Side-chain swaps in a minibinder against a bacterial four helix bundle protein

The target was a bacterial four helix bundle protein: MSDFKKLDVWKKAYNLSLEVYKTTKNFPSDETFGLTSQIRRASVSISTNIAEGNGRIYSKEYIKFLSIARGSTMEVENLLMLSRDLGYINDETFIKLDKECRNIINMLYKLIKSVKKGNQNNNYIKEENFLIE

The starting binder was: DEIIRFHARLEADIRHKKTGRIKRVVYDTDFPIKIFDDDGMDDDDISGVAKDIAYADFMQALDVDNFDVLDYEITNRTEPLR

The two are predicted to dock like this:
């Protein structure tokens, strides 16, 4: 029911959105409905799509949601580059957040690739038996 | 580039949707993960994606029409492939 919260890629995506909100808090006020809004929306989309895909983990729709999340992460990376080039964030902040984006992009790639292959798995679920008195 | 083979054990409490009965299950799985030299992922990042893969693998094996997963724990360990 809340299984997406245990997903490590979700945790990383959620933390990235927190960092984006903190980082953009002091962007110029004329960006409130521009770059600030755009990057925040893209960052939230990452964890949102991971969570929504988890509800469809058994189907092709899971891969679709993970792919959308990966694309949204690339959008955040692009907007971070723009934010740095406009002087809104320094190089140190950019390098940190860009590394977080790249980690998420690579985690999503590996998860998508494995889910495609894992559709052919023959492993079995076993009950853990206890003596009942 | 490197391929790391993960061995994962998932232990879960599952609940039958109609009866409400809860049972504890174990699921063992193995899979390779390809690590690129410029991934930039540390060991914790790699372990995290391995756990997410194991969970997805378990959910595809589970009869999701009849069971809910209440909680789960995953332990994993690595072996280098030769």
């Amino acid at each position: 029911m809340s299984d997406f919260k245990k997903l490590d890629v979700w945790k990383k995506a959620y933390n990235l959105s927190l960092e984006v909100y903190k980082t953009t808090k002091n962007f110029p006020s004329d960006e409130t409905f521009g770059l600030t809004s755009q990057i925040r929306r893209a960052s939230v989309s990452i964890s949102t799509n991971i969570a929504e895909g988890n509800g469809r983990i058994y189907s092709k729709e899971y891969i679709k949601f993970l792919s959308i999340a990966r694309g949204s992460t690339m959008e955040v990376e692009n907007l971070l580059m723009l934010s740095r080039d406009l002087g809104y964030i320094n190089d140190e902040t950019f390098i940190k957040l860009d590394k977080e984006c790249r980690n998420i992009i690579n985690m999503l790639y590996k998860l998508i690739k494995s889910v495609k292959k894992g559709n052919q798995n023959n492993n079995y679920i076993k009950e853990e038996n206890f003596l009942i008195e | 580039d490197e391929i790391i083979r993960f061995h994962a054990r998932l232990e879960a409490d599952i609940r039958h949707k109609k009866t409400g009965r809860i049972k504890r299950v174990v699921y063992d799985t193995d899979f390779p993960i390809k690590i690129f030299d410029d991934d930039g992922m540390d060991d914790d990042d790699i372990s995290g994606v391995a756990k997410d893969i194991a969970y997805a693998d378990f959910m595809q094996a589970l009869d999701v029409d009849n069971f809910d997963v209440l909680d789960y724990e995953i332990t994993n360990r690595t072996e280098p492939l030769r």

All structures and binding effects described here were computed predictions, and none was measured.

The first mutant put methionine in place of both Ile33 and Asp71, and was a poorer predicted binder than the start, which remained the incumbent. Met33 still lay against target Lys110, but Met71 gave up a salt bridge to target Lys6, probably the costlier change.

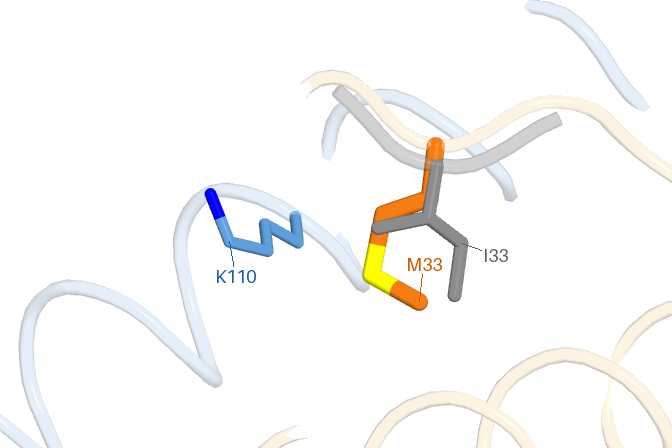
Methionine in place of Ile33 beside target Lys110, with the old side chain gray, the new one orange and the target's residues blue. These views use one predicted model apiece and draw its polar contacts as dashes; the text counts only contacts that most of the models share.

With asparagine in place of Arg24, threonine in place of Ile53 and glutamate in place of Asp71, predicted binding was far weaker. Arg24's backbone pairing and salt bridge with target Glu128 vanished, Thr53 no longer reached target Leu111, and Glu71 only grazed target Lys6. The binder also shifted on the target.

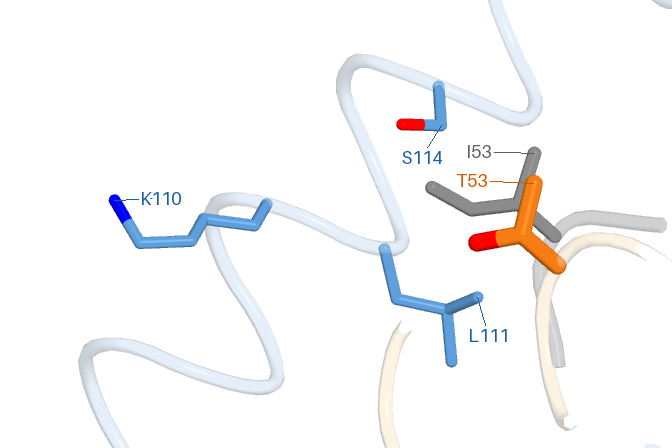
Threonine in place of Ile53, with target Lys110, Leu111 and Ser114.

Isoleucine in place of Thr29, glutamate in place of Asp45 and alanine in place of Ile53 were predicted to destabilize the complex greatly. Glu45 preserved the bonds to target Lys12 and Asn103. The likelier causes were Ile29, which lost a hydrogen bond to target Asn123, and the small Ala53, which scarcely met target Leu111 and Ser114.

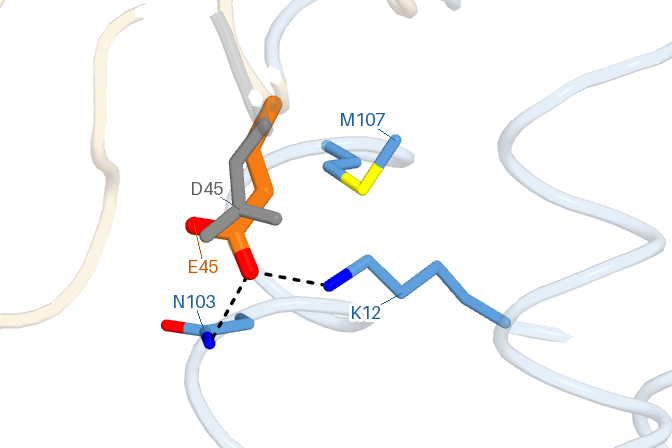
Glutamate in place of Asp45, with target Lys12, Asn103 and Met107.

A mutant with serine in place of Asp28, phenylalanine in place of Tyr55 and isoleucine in place of Ala61 was expected to be a weaker binder. Ser28 lost a backbone hydrogen bond to target Asn123, and Phe55 exchanged target Leu7 for Ser2. Ile61, although larger, lost alanine's contact with target Ile125.

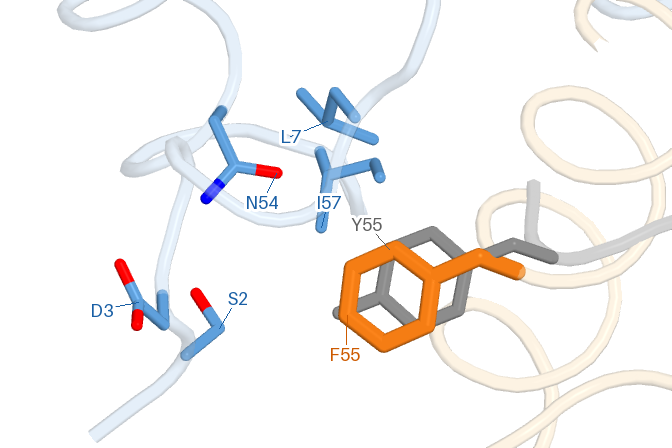
Phenylalanine in place of Tyr55, with target Ser2, Leu7 and Ile57.

Leucine in place of Tyr27 and glycine in place of Ala56 gave a poorer predicted binder. Leu27 kept tyrosine's packing partners, but binder positions 55 and 56 both parted from target Ile57. Glycine removed a methyl group and may also have loosened the binder's helix.

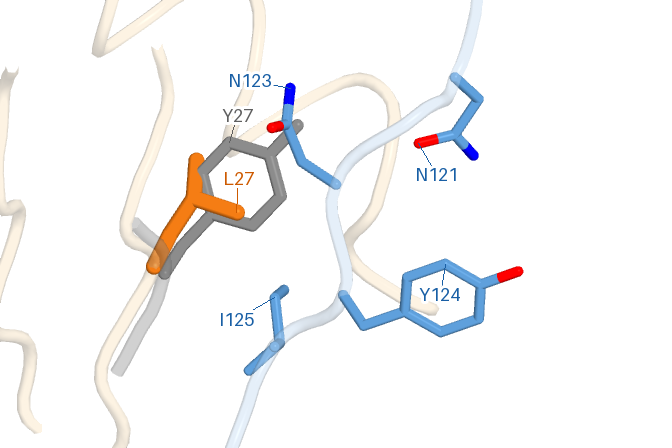
Leucine in place of Tyr27, with target Asn123, Tyr124 and Ile125.

Threonine in place of Ile53, now with alanine in place of Tyr72, made predicted binding much weaker. The smaller, more polar Thr53 again lost target Leu111, suggesting a need for hydrophobic bulk there. Ala72, however, also lost the packing and backbone hydrogen bond to target Lys6.

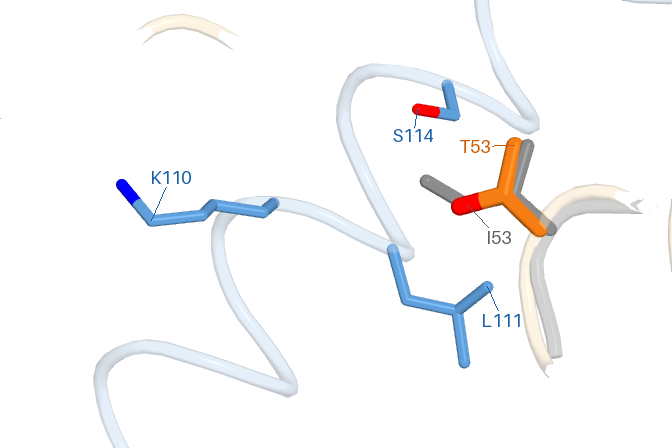
Threonine in place of Ile53, near target Lys110, Leu111 and Ser114.

Alanine in place of Arg24, serine in place of Asp28 and leucine in place of Gln60 were predicted to destabilize the complex. Leu60 gained contact with target Gly118, apparently too little to offset the binder strand's lost bonds to target Glu128 and Asn123.

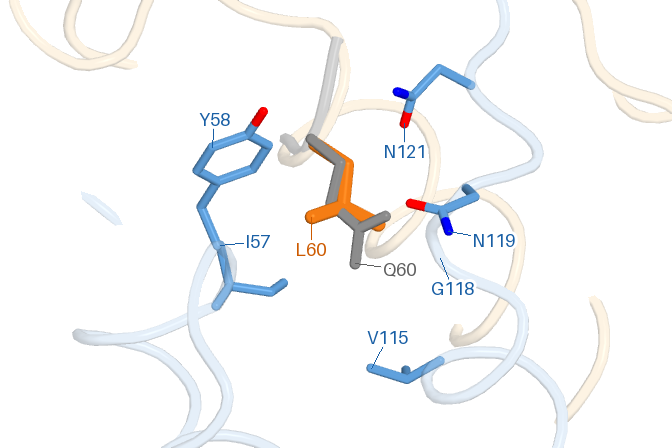
Leucine in place of Gln60, with target Ile57, Val115 and Gly118.

The next mutant, with arginine in place of Tyr27, methionine in place of Phe58 and alanine in place of Val64, was a poorer predicted binder. Ala64 still touched target Tyr58, but Arg27 lost target Asn123 and Tyr124, and Met58 left target Ile125. Flexible chains may have supported this segment less well than aromatic rings.

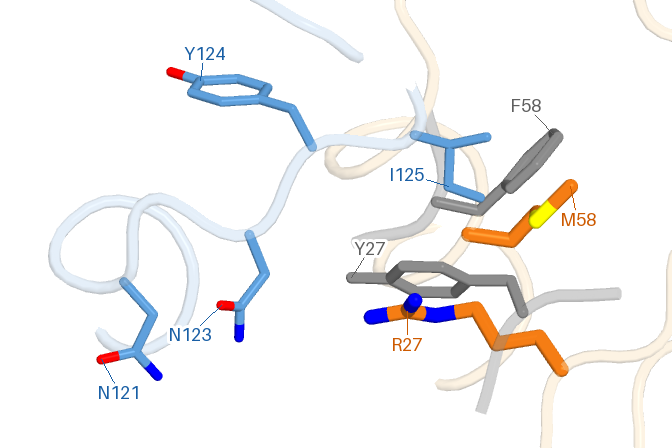
Arginine in place of Tyr27 and methionine in place of Phe58, with target Asn123, Tyr124 and Ile125.

With glutamate in place of Asp57 and serine in place of Val69, predicted binding was weaker. Both positions only brushed the target before and after. Binder Arg24 lost its backbone pairing with target Glu128, an effect the local contacts did not explain.

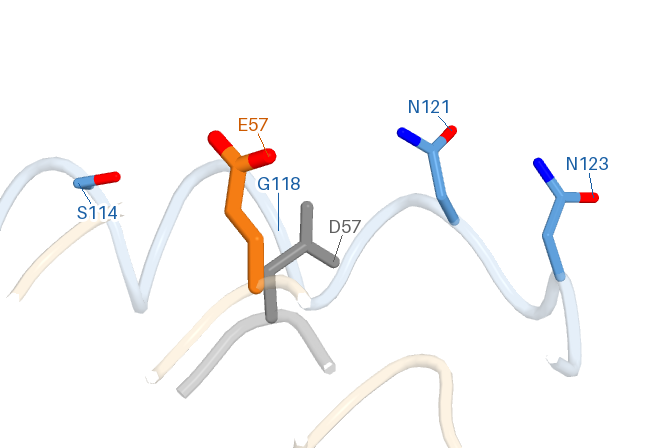
Glutamate in place of Asp57, with target Ser114 and Asn123.

Phenylalanine in place of Tyr27 and glutamate in place of Asp28 left predicted binding about the same, and the start remained the incumbent. Phe27 still rested on target Asn123 and Ile125, while Glu28 lost the backbone hydrogen bond to the former. Neither that bond nor the tyrosine hydroxyl seemed essential here.

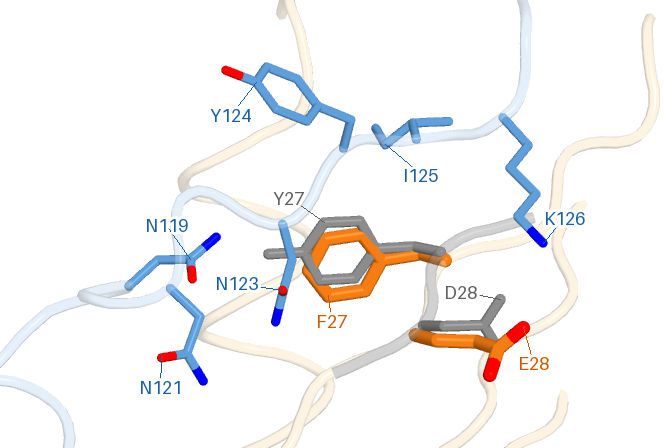
Phenylalanine in place of Tyr27 and glutamate in place of Asp28, with target Asn123, Tyr124 and Ile125.

A mutant with arginine in place of both Tyr27 and Asp52, and proline in place of Tyr72, was expected to be a far weaker binder. It could not be placed reliably on the target, so its contacts were unknown. Asp52 had hydrogen-bonded to the backbone of target Asp8 and Val9 at the start of a helix, a site that generally suits a carboxylate better than arginine. Proline may also have distorted the binder's strand.

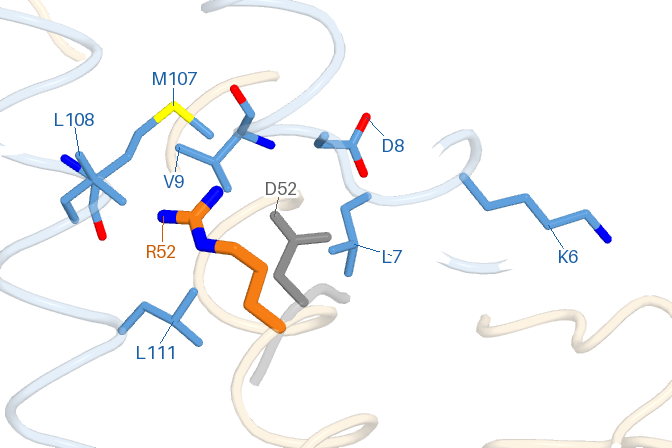
Arginine in place of Asp52, overlaid on the incumbent's pose, with target Leu7, Asp8, Val9 and Leu111.

Glutamate in place of Asp45 and lysine in place of Met59 gave a better predicted binder, which became the incumbent. Glu45 kept the salt bridge to target Lys12 and the hydrogen bond to target Asn103, and added packing against the latter. Lys59 traded contact with target Ile57 for a hydrogen bond to the backbone of target Asn54, and binder Gln60 bonded to target Ser59. Either swap could have supplied the gain.

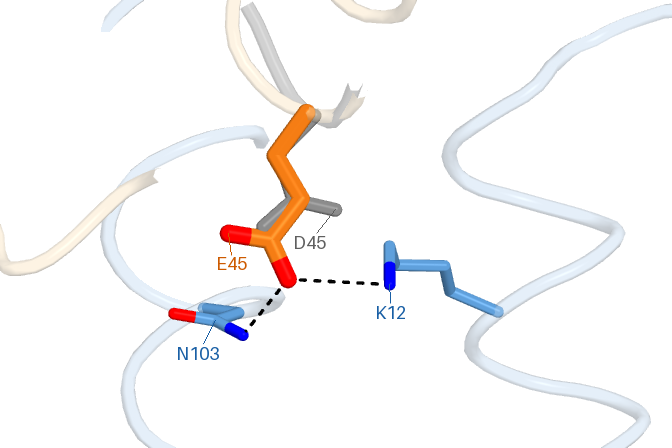
Glutamate in place of Asp45, with target Lys12 and Asn103.

On that background, glutamate in place of Asp39, tyrosine in place of Asp57 and lysine in place of Ala61 were predicted to stabilize the complex, and all were carried forward. Asp57 had leaned only on target Asn119, whereas Tyr57 also covered target Ser114 and Gly118 and hydrogen-bonded to that serine's backbone. Glu39 retained the salt bridge to target Lys110, and Lys61 the contact with target Ile125. The ring's broader reach was a plausible cause, though never tested alone.

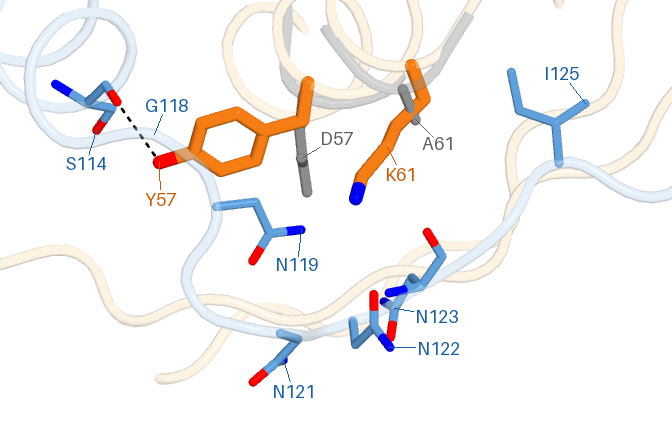
Tyrosine in place of Asp57 and lysine in place of Ala61, with target Ser114, Gly118, Asn119 and Ile125.

Threonine in place of Val26, phenylalanine in place of Tyr27 and proline in place of Asp30 made a far poorer predicted binder than the new incumbent. The binder shifted, and these positions lost their hydrogen bonds to target Lys126, Asn119 and Asn121, respectively. Proline, lacking an amide hydrogen, may have disrupted the strand, and the hydroxyl of Tyr27 may by now have mattered.

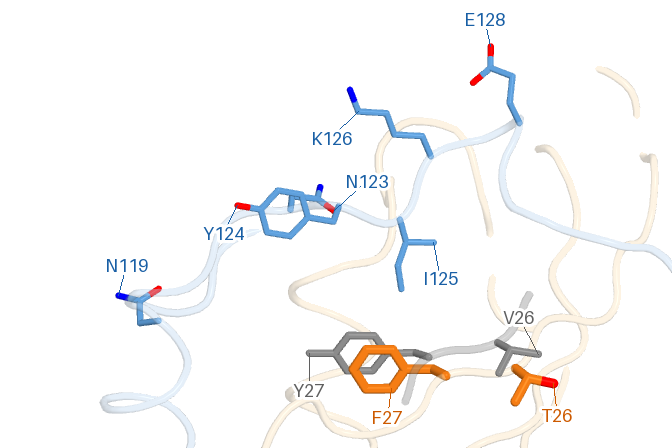
Phenylalanine in place of Tyr27 and threonine in place of Val26, with target Asn119, Ile125, Lys126 and Glu128.

With serine in place of Ala8, threonine in place of Val26 and valine in place of Leu70, predicted binding was stronger, and this mutant became the incumbent. Thr26, branched like valine, kept the backbone pairing with target Lys126, Ser8 made no lasting contact, and Val70 only skimmed target Met1. These contacts did not explain the gain, but suggested that Thr26 alone had not caused the preceding loss.

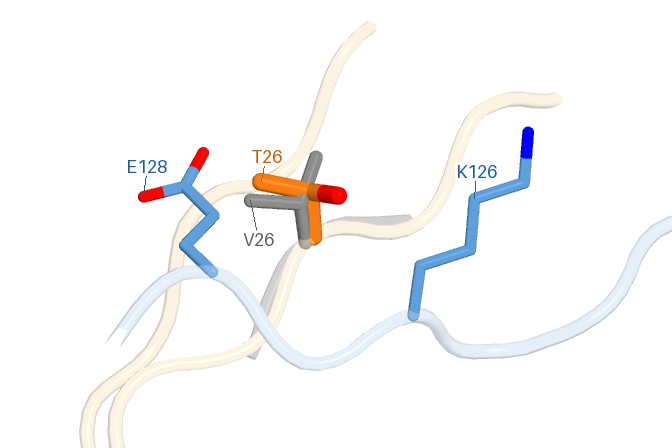
Threonine in place of Val26, with target Lys126 and Glu128.

Aspartate in place of Glu11, glutamate in place of Tyr27 and leucine in place of Ile53 were predicted to destabilize the complex severely. Leu53 maintained contact with target Leu111 and Ser114, and Asp11 avoided the like charge of target Glu128. Glu27, however, lost target Asn119, Asn123 and Ile125 as the binder shifted, making the missing ring the likeliest cause.

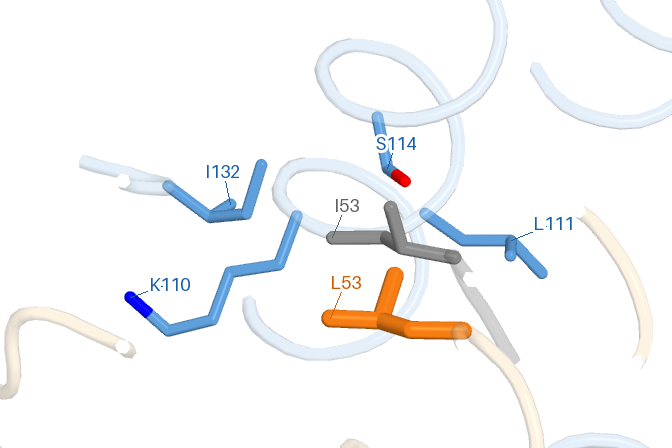
Leucine in place of Ile53, with target Lys110, Leu111 and Ser114.

The best design overall carried Ser8, Thr26, Glu39, Glu45, Tyr57, Lys59, Lys61 and Val70, and was expected to be a far stronger binder than the start: DEIIRFHSRLEADIRHKKTGRIKRVTYDTDFPIKIFDDEGMDDDEISGVAKDIAYAYFKQKLDVDNFDVVDYEITNRTEPLR

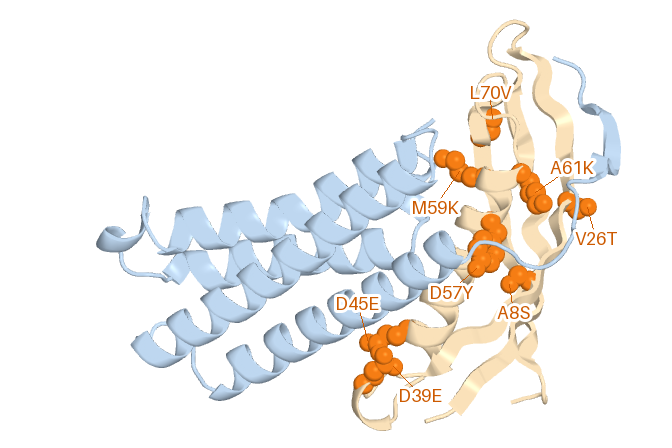
The final complex, with the target pale blue, the binder pale orange and side chains that differ from the start as orange spheres.

The predictions favored a binder strand paired through positions 22, 24 and 26 with the target's strand from Lys126 to Leu131, followed by an aromatic ring at 27 against target Ile125. In the binder's helix they favored hydrophobic bulk at 53 against target Leu111, Asp52 against the backbone of target Asp8 and Val9, aromatics at 57 and 58, and lysine at 59. Acidic residues at binder positions 39, 45 and 71 matched target Lys110, Lys12 and Lys6. They disfavored mutants that shrank Ile53, replaced Arg24, removed the ring at 27 or 72, or put proline in a contacting strand, although every such preference was inferred from swaps made in combination.